A nanobody against a MarR family regulator

The surface this nanobody covers is made of two helices, a loop and a short stretch of strand on a MarR family winged helix-turn-helix transcriptional regulator from Eubacteriales. All structures and binding outcomes here are computed predictions, not laboratory measurements.

Target sequence: MNTENNATPSIRQAGRLIAYTSHQISRALDACIAAEVHPDLTGMRGLVLGHIVRTVQSGQPLYQRDLEECFRIRRSSVTAMLKAMESAGFITRTPVSQDARLKSLAPTVKGLACYESLERCIAAFERQLRDGVTQADLNALIKTLERLRQNAGTALQRQGAPAQGTNHKE

Starting nanobody, 118 residues: QVQLVESGGGLVQAGGSLRLSCVVSGSISNYALMGWYRQAPGKQRELVAAIFSNNLTIYVDSVKGRFTISKDNAKKTVYLQMNSLKPEDTADYFCNLRKSESAFDQVWGQGTQVTVSS

The two are predicted to dock like this:
């Protein structure tokens, strides 16, 4: 028996269920971040702050152009986001002397403190999200999601789209 | 596990200087971030200064130009030079080392008290 309810897809439509679930999880996480960390660090900005901190902690320089590649975001969108994050005091952007378009990125003290709060908030959220889920079920879920991601990537290639990587470096 | 021992705190007159030391039981070259935090009575602990493995330094605005963080890998030590001290700098000062972005990879010292009298 097929259901016509597209708001909560059935288990026979695993891809739609994953998309619905992902949206709901993102909304819940953003609400927690806005309440417990900072309203300006939801969504992409939180991810970018984390990437900046981790890259600098690894001893590697990070430039604005690297974010365009890493997150697959247009340059204008990256520039606007980074200007807002700099204005809010989370990061600095420093031109390289030979090419002002090449901006070196670093966290501020505020940015680093917010990153630490963000990490604690995410860890707590993940524990709550996993309530009632055994480690065996979680391991099976992760394995299955990796296969589905690979299959979706293959389907995308058949349509002639450029290859894309999922870049989760948190 | 690695242990941190802070020293160099004490009582000092406003305008004076102190140098805090954080001696580490193991190599500090394995740590991505080394920092000094402070906590005044009734307030939350705050990051004051940090130095990354590549020697990039960051400071909270209230101490810029007065405080300098440094490290000496050979001596396994992280320093905080505090000049032009003010009564509002009075706090417990804590050394912190971090290997990664995870809270589980942090190591804290026991703290050293700094009191700045007016």
């Amino acid at each position: 028996m097929n259901t016509e309810n597209n708001a909560t897809p059935s288990i026979r439509q695993a891809g739609r269920l994953i998309a619905y679930t992902s949206h709901q999880i993102s909304r819940a996480l953003d609400a927690c971040i806005a309440a417990e960390v900072h309203p300006d660090l939801t969504g992409m900005r939180g991810l970018v702050l984390g990437h900046i901190v981790r890259t600098v902690q690894s001893g590697q320089p990070l430039y604005q152009r690297d974010l365009e590649e890493c997150f697959r975001i247009r340059r204008s969108s990256v520039t606007a986001m980074l200007k807002a994050m700099e204005s809010a005091g989370f990061i600095t952007r420093t031109p390289v002397s030979q090419d002002a378009r090449l901006k070196s990125l670093a966290p501020t003290v505020k940015g680093l403190a917010c990153y630490e709060s963000l990490e604690r908030c995410i860890a707590a959220f993940e524990r709550q999200l996993r309530d009632g889920v055994t480690q065996a079920d979680l391991n099976a879920l992760i394995k299955t999601l990796e296969r589905l991601r690979q299959n979706a990537g293959t389907a995308l290639q058949r349509q002639g789209a450029p290859a894309q990587g999922t870049n989760h470096k948190e | 596990q690695v242990q941190l021992v802070e020293s160099g705190g004490g009582l000092v007159q406003a305008g004076g200087s102190l140098r805090l030391s954080c001696v580490v039981s193991g190599s500090i070259s394995n740590y991505a971030l080394m920092g000094w935090y402070r906590q005044a009575p009734g307030k939350q602990r705050e990051l004051v200064a940090a130095i990354f493995s590549n020697n990039l330094t960051i400071y909270v605005d209230s101490v810029k130009g007065r405080f300098t963080i440094s490290k000496d890998n050979a001596k396994k030590t992280v320093y905080l030079q505090m000049n032009s001290l003010k009564p509002e700098d009075t706090a417990d000062y804590f050394c912190n080392l971090r290997k990664s972005e995870s809270a589980f990879d942090q190591v804290w010292g026991q703290g050293t008290q700094v009191t700045v009298s007016s």

Numbering runs sequentially along each chain, without an antibody scheme. At the start, the binder's Ala32, Phe52, Asn54 and Glu101 meet the target between Arg54 and Gly59. The binder's Leu33, Leu47, Ile58 and Arg98 face the helix bearing Val109, Leu112 and Glu116. Each design mutates the reference, meaning the best binder predicted so far.

Arg98Lys changes a CDR3 residue that packs against the target's Glu116 and forms a salt bridge with it. Where does this design stand in predicted binding? Ahead of the reference, which it replaces. Lysine keeps the salt bridge without the packing, so a slimmer positive group may fit better here.

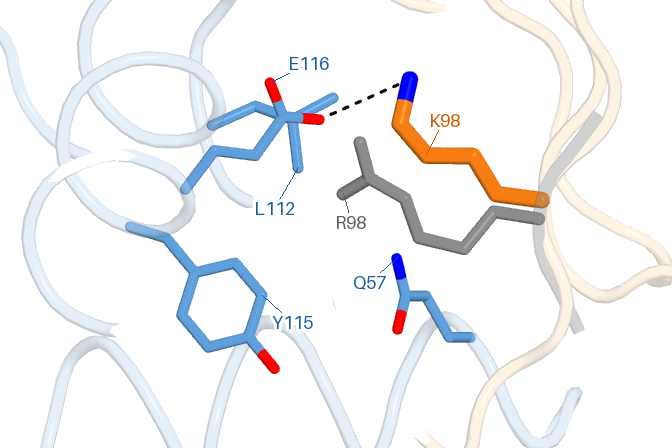
Arg98Lys near the target's Leu112 and Glu116, with the old side chain gray, the new one orange and target residues blue. Each close-up shows one of several predicted models, with close polar atoms joined by dashes; the discussion ignores those that don't recur across predictions.

Leu56Phe enlarges a CDR2 residue that grazes the target's Val56 and Ala106. Does predicted binding drop? Yes, steeply, and no reliable complex emerges. A rigid ring may be too much for this space.

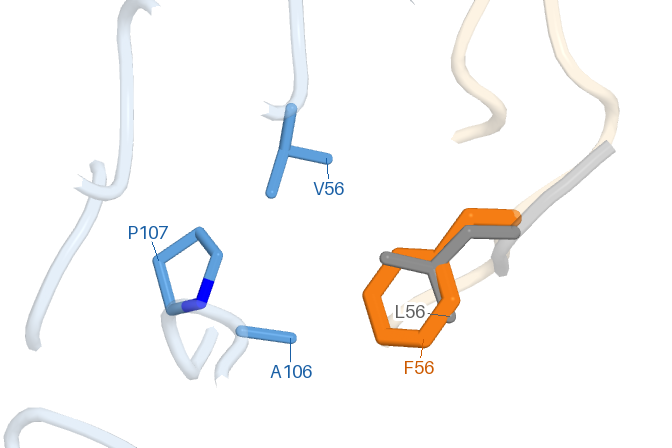
Leu56Phe with the target's Val56, Ala106 and Pro107.

Ile58Gln alters a CDR2 residue resting on the target's Val109. Is the predicted binder stronger or weaker? Much weaker, with no dependable placement. A polar amide is probably a poor partner for this nonpolar patch.

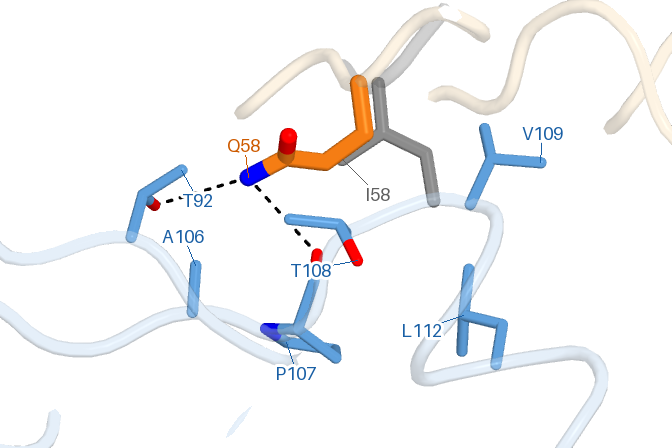
Ile58Gln with the target's Val109 and Leu112.

Tyr59Leu in CDR2 and Ala103Phe in CDR3 replace residues that only brush the target's Val109 and Glu116, respectively. Where does the prediction put this pair? Far behind the reference, without a trustworthy pose. Phenylalanine might crowd the helix, but either mutation could be responsible.

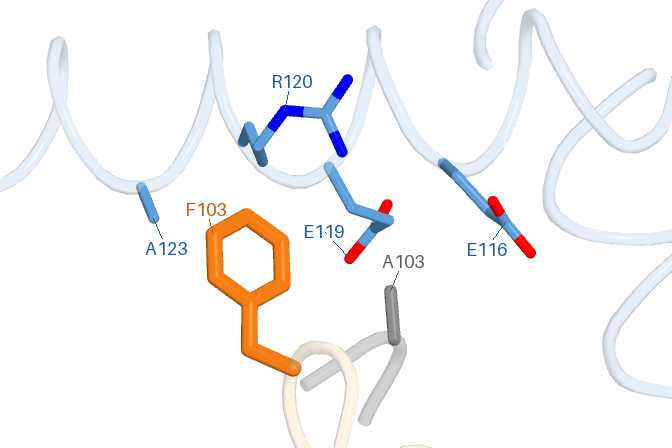
Ala103Phe with the target's Glu116, Glu119, Arg120 and Ala123.

Tyr59Pro and Ala103Gly change those same two lightly touching residues. Does modelled binding fall? Yes, sharply, and the binder finds no convincing position. Proline restricts a backbone and glycine loosens it, so either could disturb the binding surface.

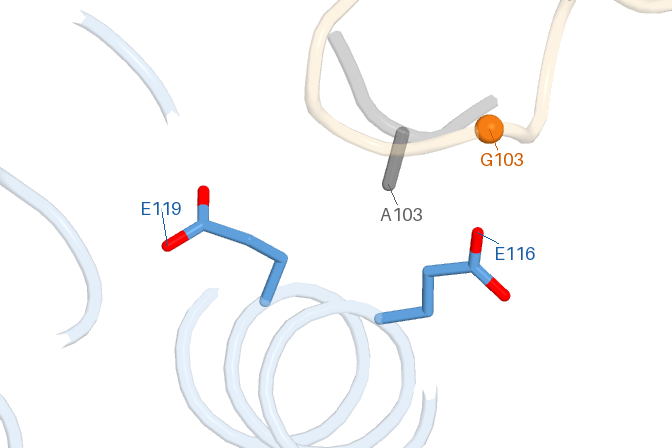
Ala103Gly with the target's Glu116 and Glu119.

Tyr59Ser alone removes the ring that skims the target's Val109. Should we expect a stronger binder or a weaker one? Neither; it is predicted to bind about equally, and the reference stays. Serine keeps the faint contact, suggesting that the ring is dispensable. That does not clear leucine or proline in the preceding pairs.

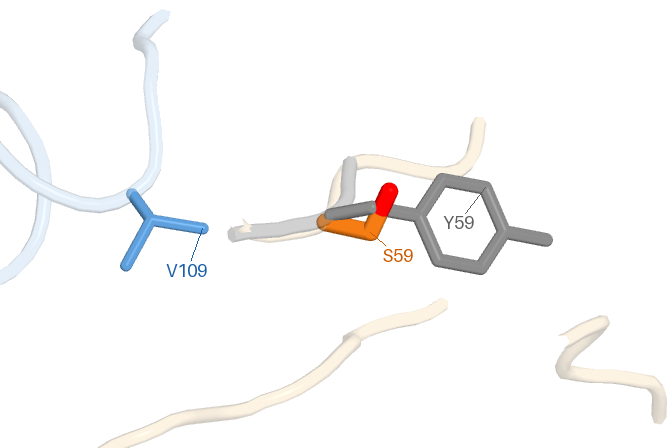
Tyr59Ser with the target's Val109.

Leu56Ile moves a branch in the side chain lying lightly against the target's Val56 and Ala106. How does it compare in predicted binding? It falls far behind, with no reliable pose. Since both isoleucine and phenylalanine are hydrophobic, this position appears to depend on leucine's particular shape.

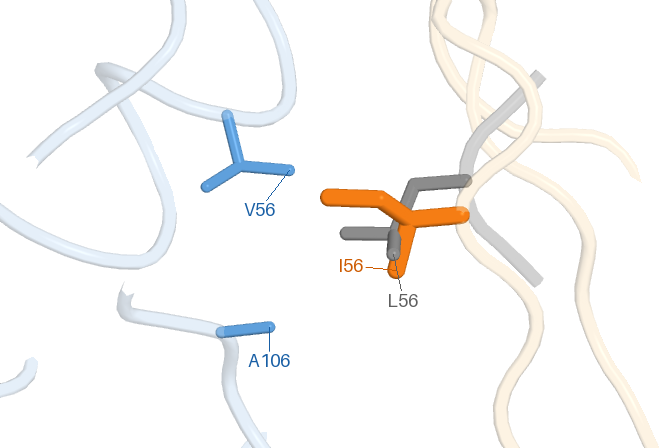
Leu56Ile with the target's Val56 and Ala106.

Leu33Tyr changes a CDR1 residue packed on the target's Leu112, while Ala103Val enlarges the one grazing Glu116. Does predicted binding drop? No, it climbs, and both mutations join Lys98 in the reference. Tyr33 keeps the Leu112 contact and hydrogen-bonds to Glu116, and Val103 packs against Glu116 and Glu119. The binder's Leu56 and Ile58 also settle onto the target's Val56 and Leu112, respectively. Tyrosine plausibly suits a boundary between nonpolar and acidic surface, and valine may fill a small gap, but the credit cannot be divided.

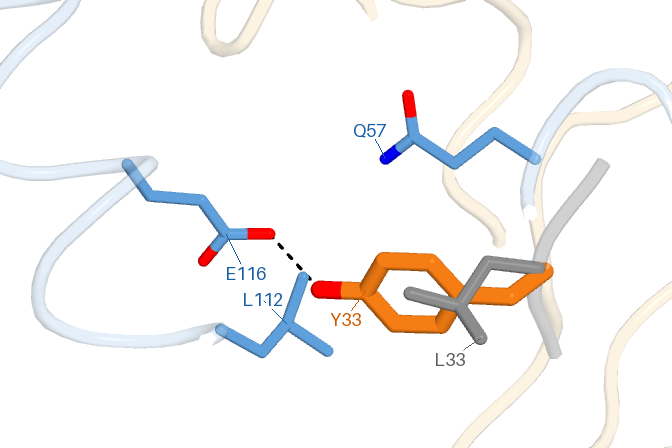
Leu33Tyr with the target's Gln57, Leu112 and Glu116.

Ala32Pro alters a CDR1 residue lying against the target's Gln57. Is this a stronger or a weaker binder in the model? A much weaker one. Proline still meets Gln57, as the binder's Ser100 now does, but Tyr33 loses its hydrogen bond. The binder's Ile58 and Val60 also lose their packing on the target's Leu112 and Val109. A constrained loop may shift the binder away from that helix.

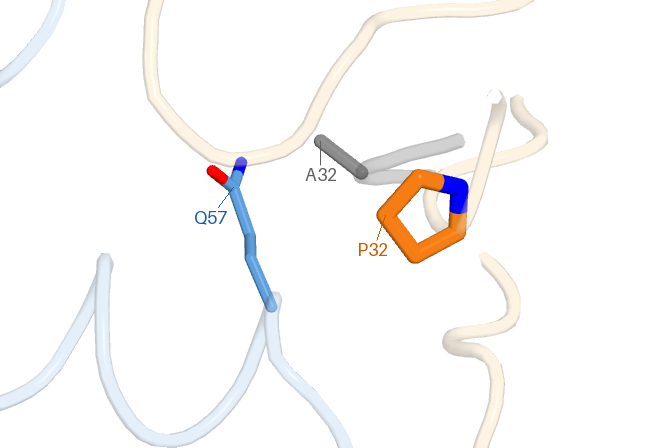
Ala32Pro with the target's Gln57.

Ile58Thr and Lys98Asn replace the residue packed on the target's Val109 and Leu112 and the one paired with Glu116. Where does the computed result stand? Far behind the reference, with no credible complex. Threonine offers less nonpolar surface and asparagine cannot form a salt bridge, so both are plausible causes.

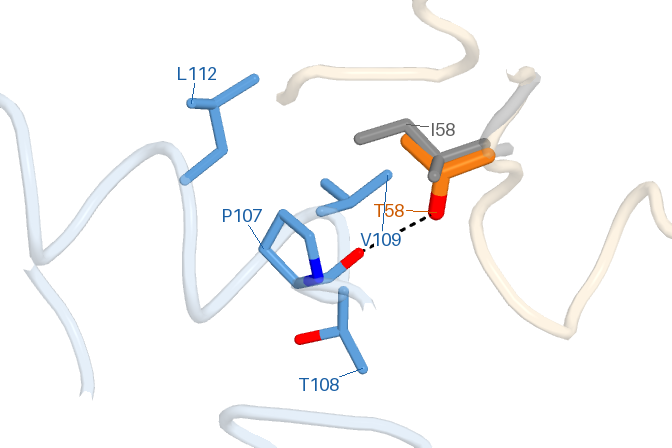
Ile58Thr with the target's Val109 and Leu112.

Tyr31Val shrinks a CDR1 residue in marginal contact with the target's Gln57. Does predicted binding drop? No, it holds steady, and the reference is kept. Valine's contact is similarly slight, so this position probably contributes little.

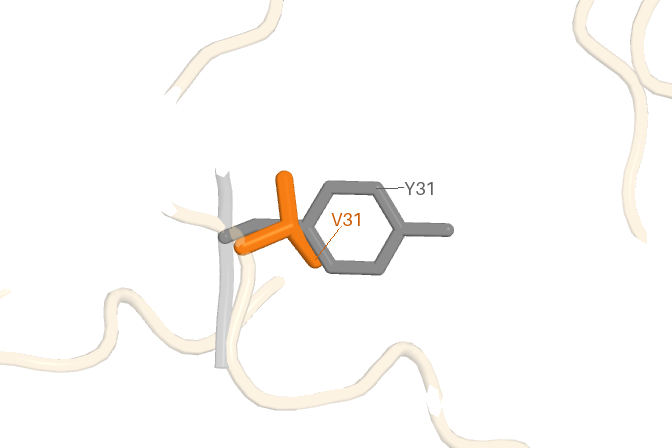
Tyr31Val, with no target residue close enough to be drawn.

Phe52Gln and Leu56Phe change two CDR2 residues that pack on the target's Val56, with Phe52 also covering Gln57. Is the expected binding stronger or weaker? Far weaker, and the pose is unresolved. Leu56Phe was already very damaging in an earlier reference, so this says little about glutamine at position 52.

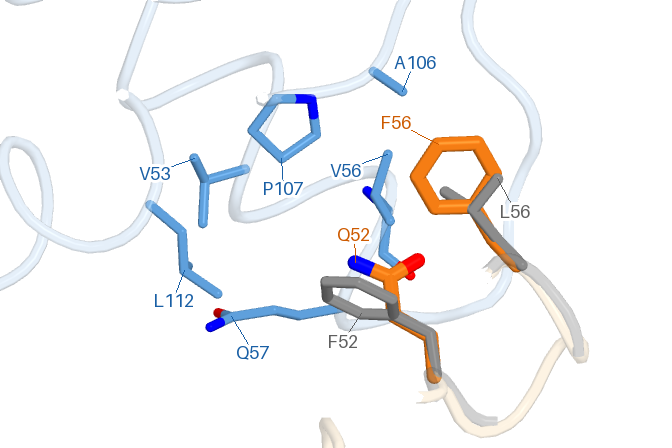
Phe52Gln and Leu56Phe laid onto the earlier design's pose, near the target's Val56, Gln57 and Ala106.

Phe52Gly and Tyr59Arg replace the ring on the target's Val56 and Gln57 and the ring skimming Val109. Where does the model place this design? Far behind the reference, with no settled binding position. Glycine would leave a hollow where phenylalanine packed, a likely cost, although arginine's effect is not tested separately.

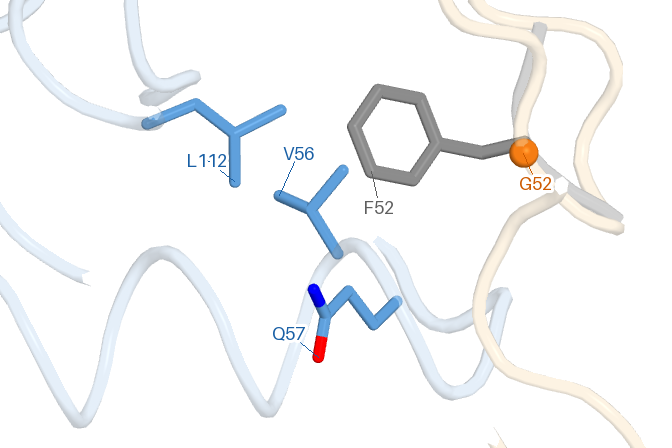
Phe52Gly with the target's Val56, Gln57 and Leu112.

Ser53Arg lengthens a CDR2 residue that just reaches the target's Gln57 and Gly59. Does modelled binding fall? No, it rises, and this design becomes the reference. Arg53 hydrogen-bonds to the backbone of the target's Gln57 and Ser58 and packs against Ser58. Carbonyl groups at the end of a helix often lack partners, and arginine's long reach and several donors probably suit them.

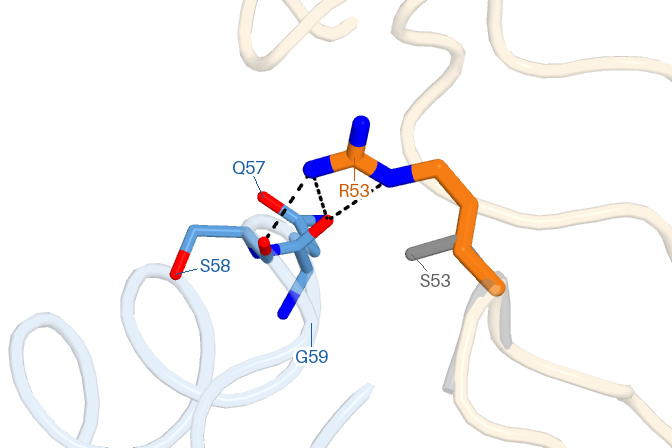
Ser53Arg with the target's Gln57, Ser58 and Gly59.

Glu101Arg reverses the charge of a CDR3 residue lying against the target's Arg54. Is the predicted binder stronger or weaker? Neither; it is about equivalent and is not carried forward. Arginine packs on Arg54 too, suggesting that this contact depends little on charge.

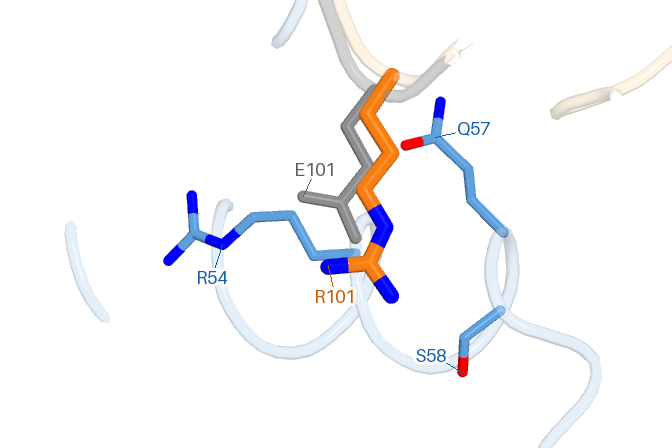
Glu101Arg with the target's Arg54, Gln57 and Ser58.

Ala32Lys puts a long, charged side chain where alanine meets the target's Gln57. Where does it stand in predicted binding? Behind the reference. Lysine keeps that contact, but the binder's Arg53 loses its hydrogen bond to the Gln57 backbone and its packing on Ser58. As with proline, replacing alanine seems to unsettle other contacts.

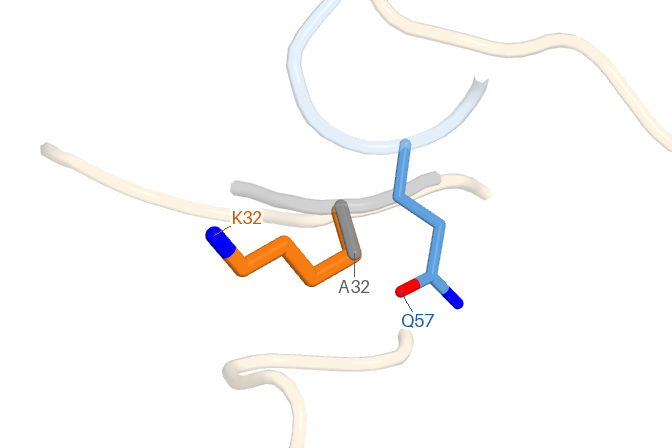
Ala32Lys with the target's Gln57.

Phe52Asp replaces the ring on the target's Val56 and Gln57, and Phe104Trp enlarges a CDR3 ring packed on Arg120 and Ala123. Does predicted binding drop? Yes, heavily, leaving no reliable pose. Burying aspartate against valine would be costly, and tryptophan might crowd the helix, but the two effects cannot be separated.

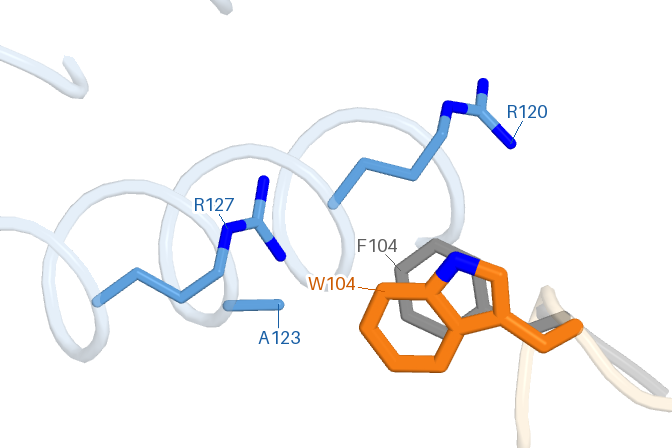
Phe104Trp laid onto the earlier design's pose, near the target's Arg120, Ala123 and Arg127.

The best design overall carries Leu33Tyr, Ser53Arg, Arg98Lys and Ala103Val. It is predicted to bind far better than the starting nanobody, with moderate confidence in the modelled interface.

Final sequence: QVQLVESGGGLVQAGGSLRLSCVVSGSISNYAYMGWYRQAPGKQRELVAAIFRNNLTIYVDSVKGRFTISKDNAKKTVYLQMNSLKPEDTADYFCNLKKSESVFDQVWGQGTQVTVSS

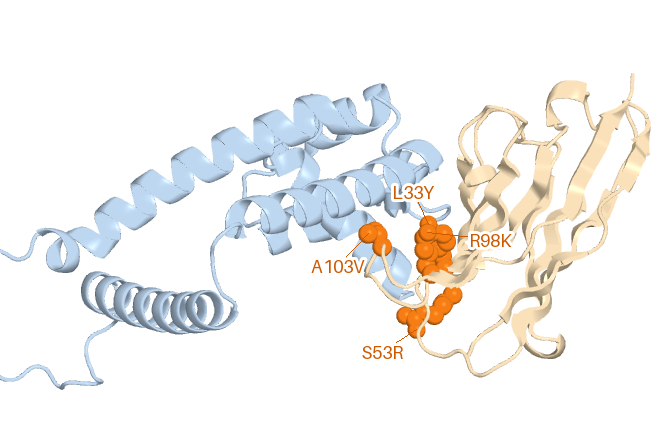
The final complex, with the target pale blue, the binder pale orange and side chains that differ from the start as orange spheres.

The predictions favor a fitted nonpolar center. The binder's Leu56 rests on the target's Val56 and Ala106, while Ile58, helped by framework residues Leu47 and Val60, covers the Val109 and Leu112 patch. Phe52 on the target's Val56 and Gln57, and Phe104 on Arg120 and Ala123, also look worth keeping, though neither is mutated alone.

Around that center, the models favor hydrogen-bond donors: Arg53 for the target backbone at Gln57 and Ser58, and Tyr33 for Glu116, the latter tested only together with the compact Val103. Lysine is preferred to arginine at binder position 98, although its salt bridge is not among the final model's main contacts. Binder positions 31, 59 and 101 each tolerate a substitution without predicted gain. The predictions argue against reshaping Leu56, making position 58 polar, or replacing the small Ala32 with proline or lysine.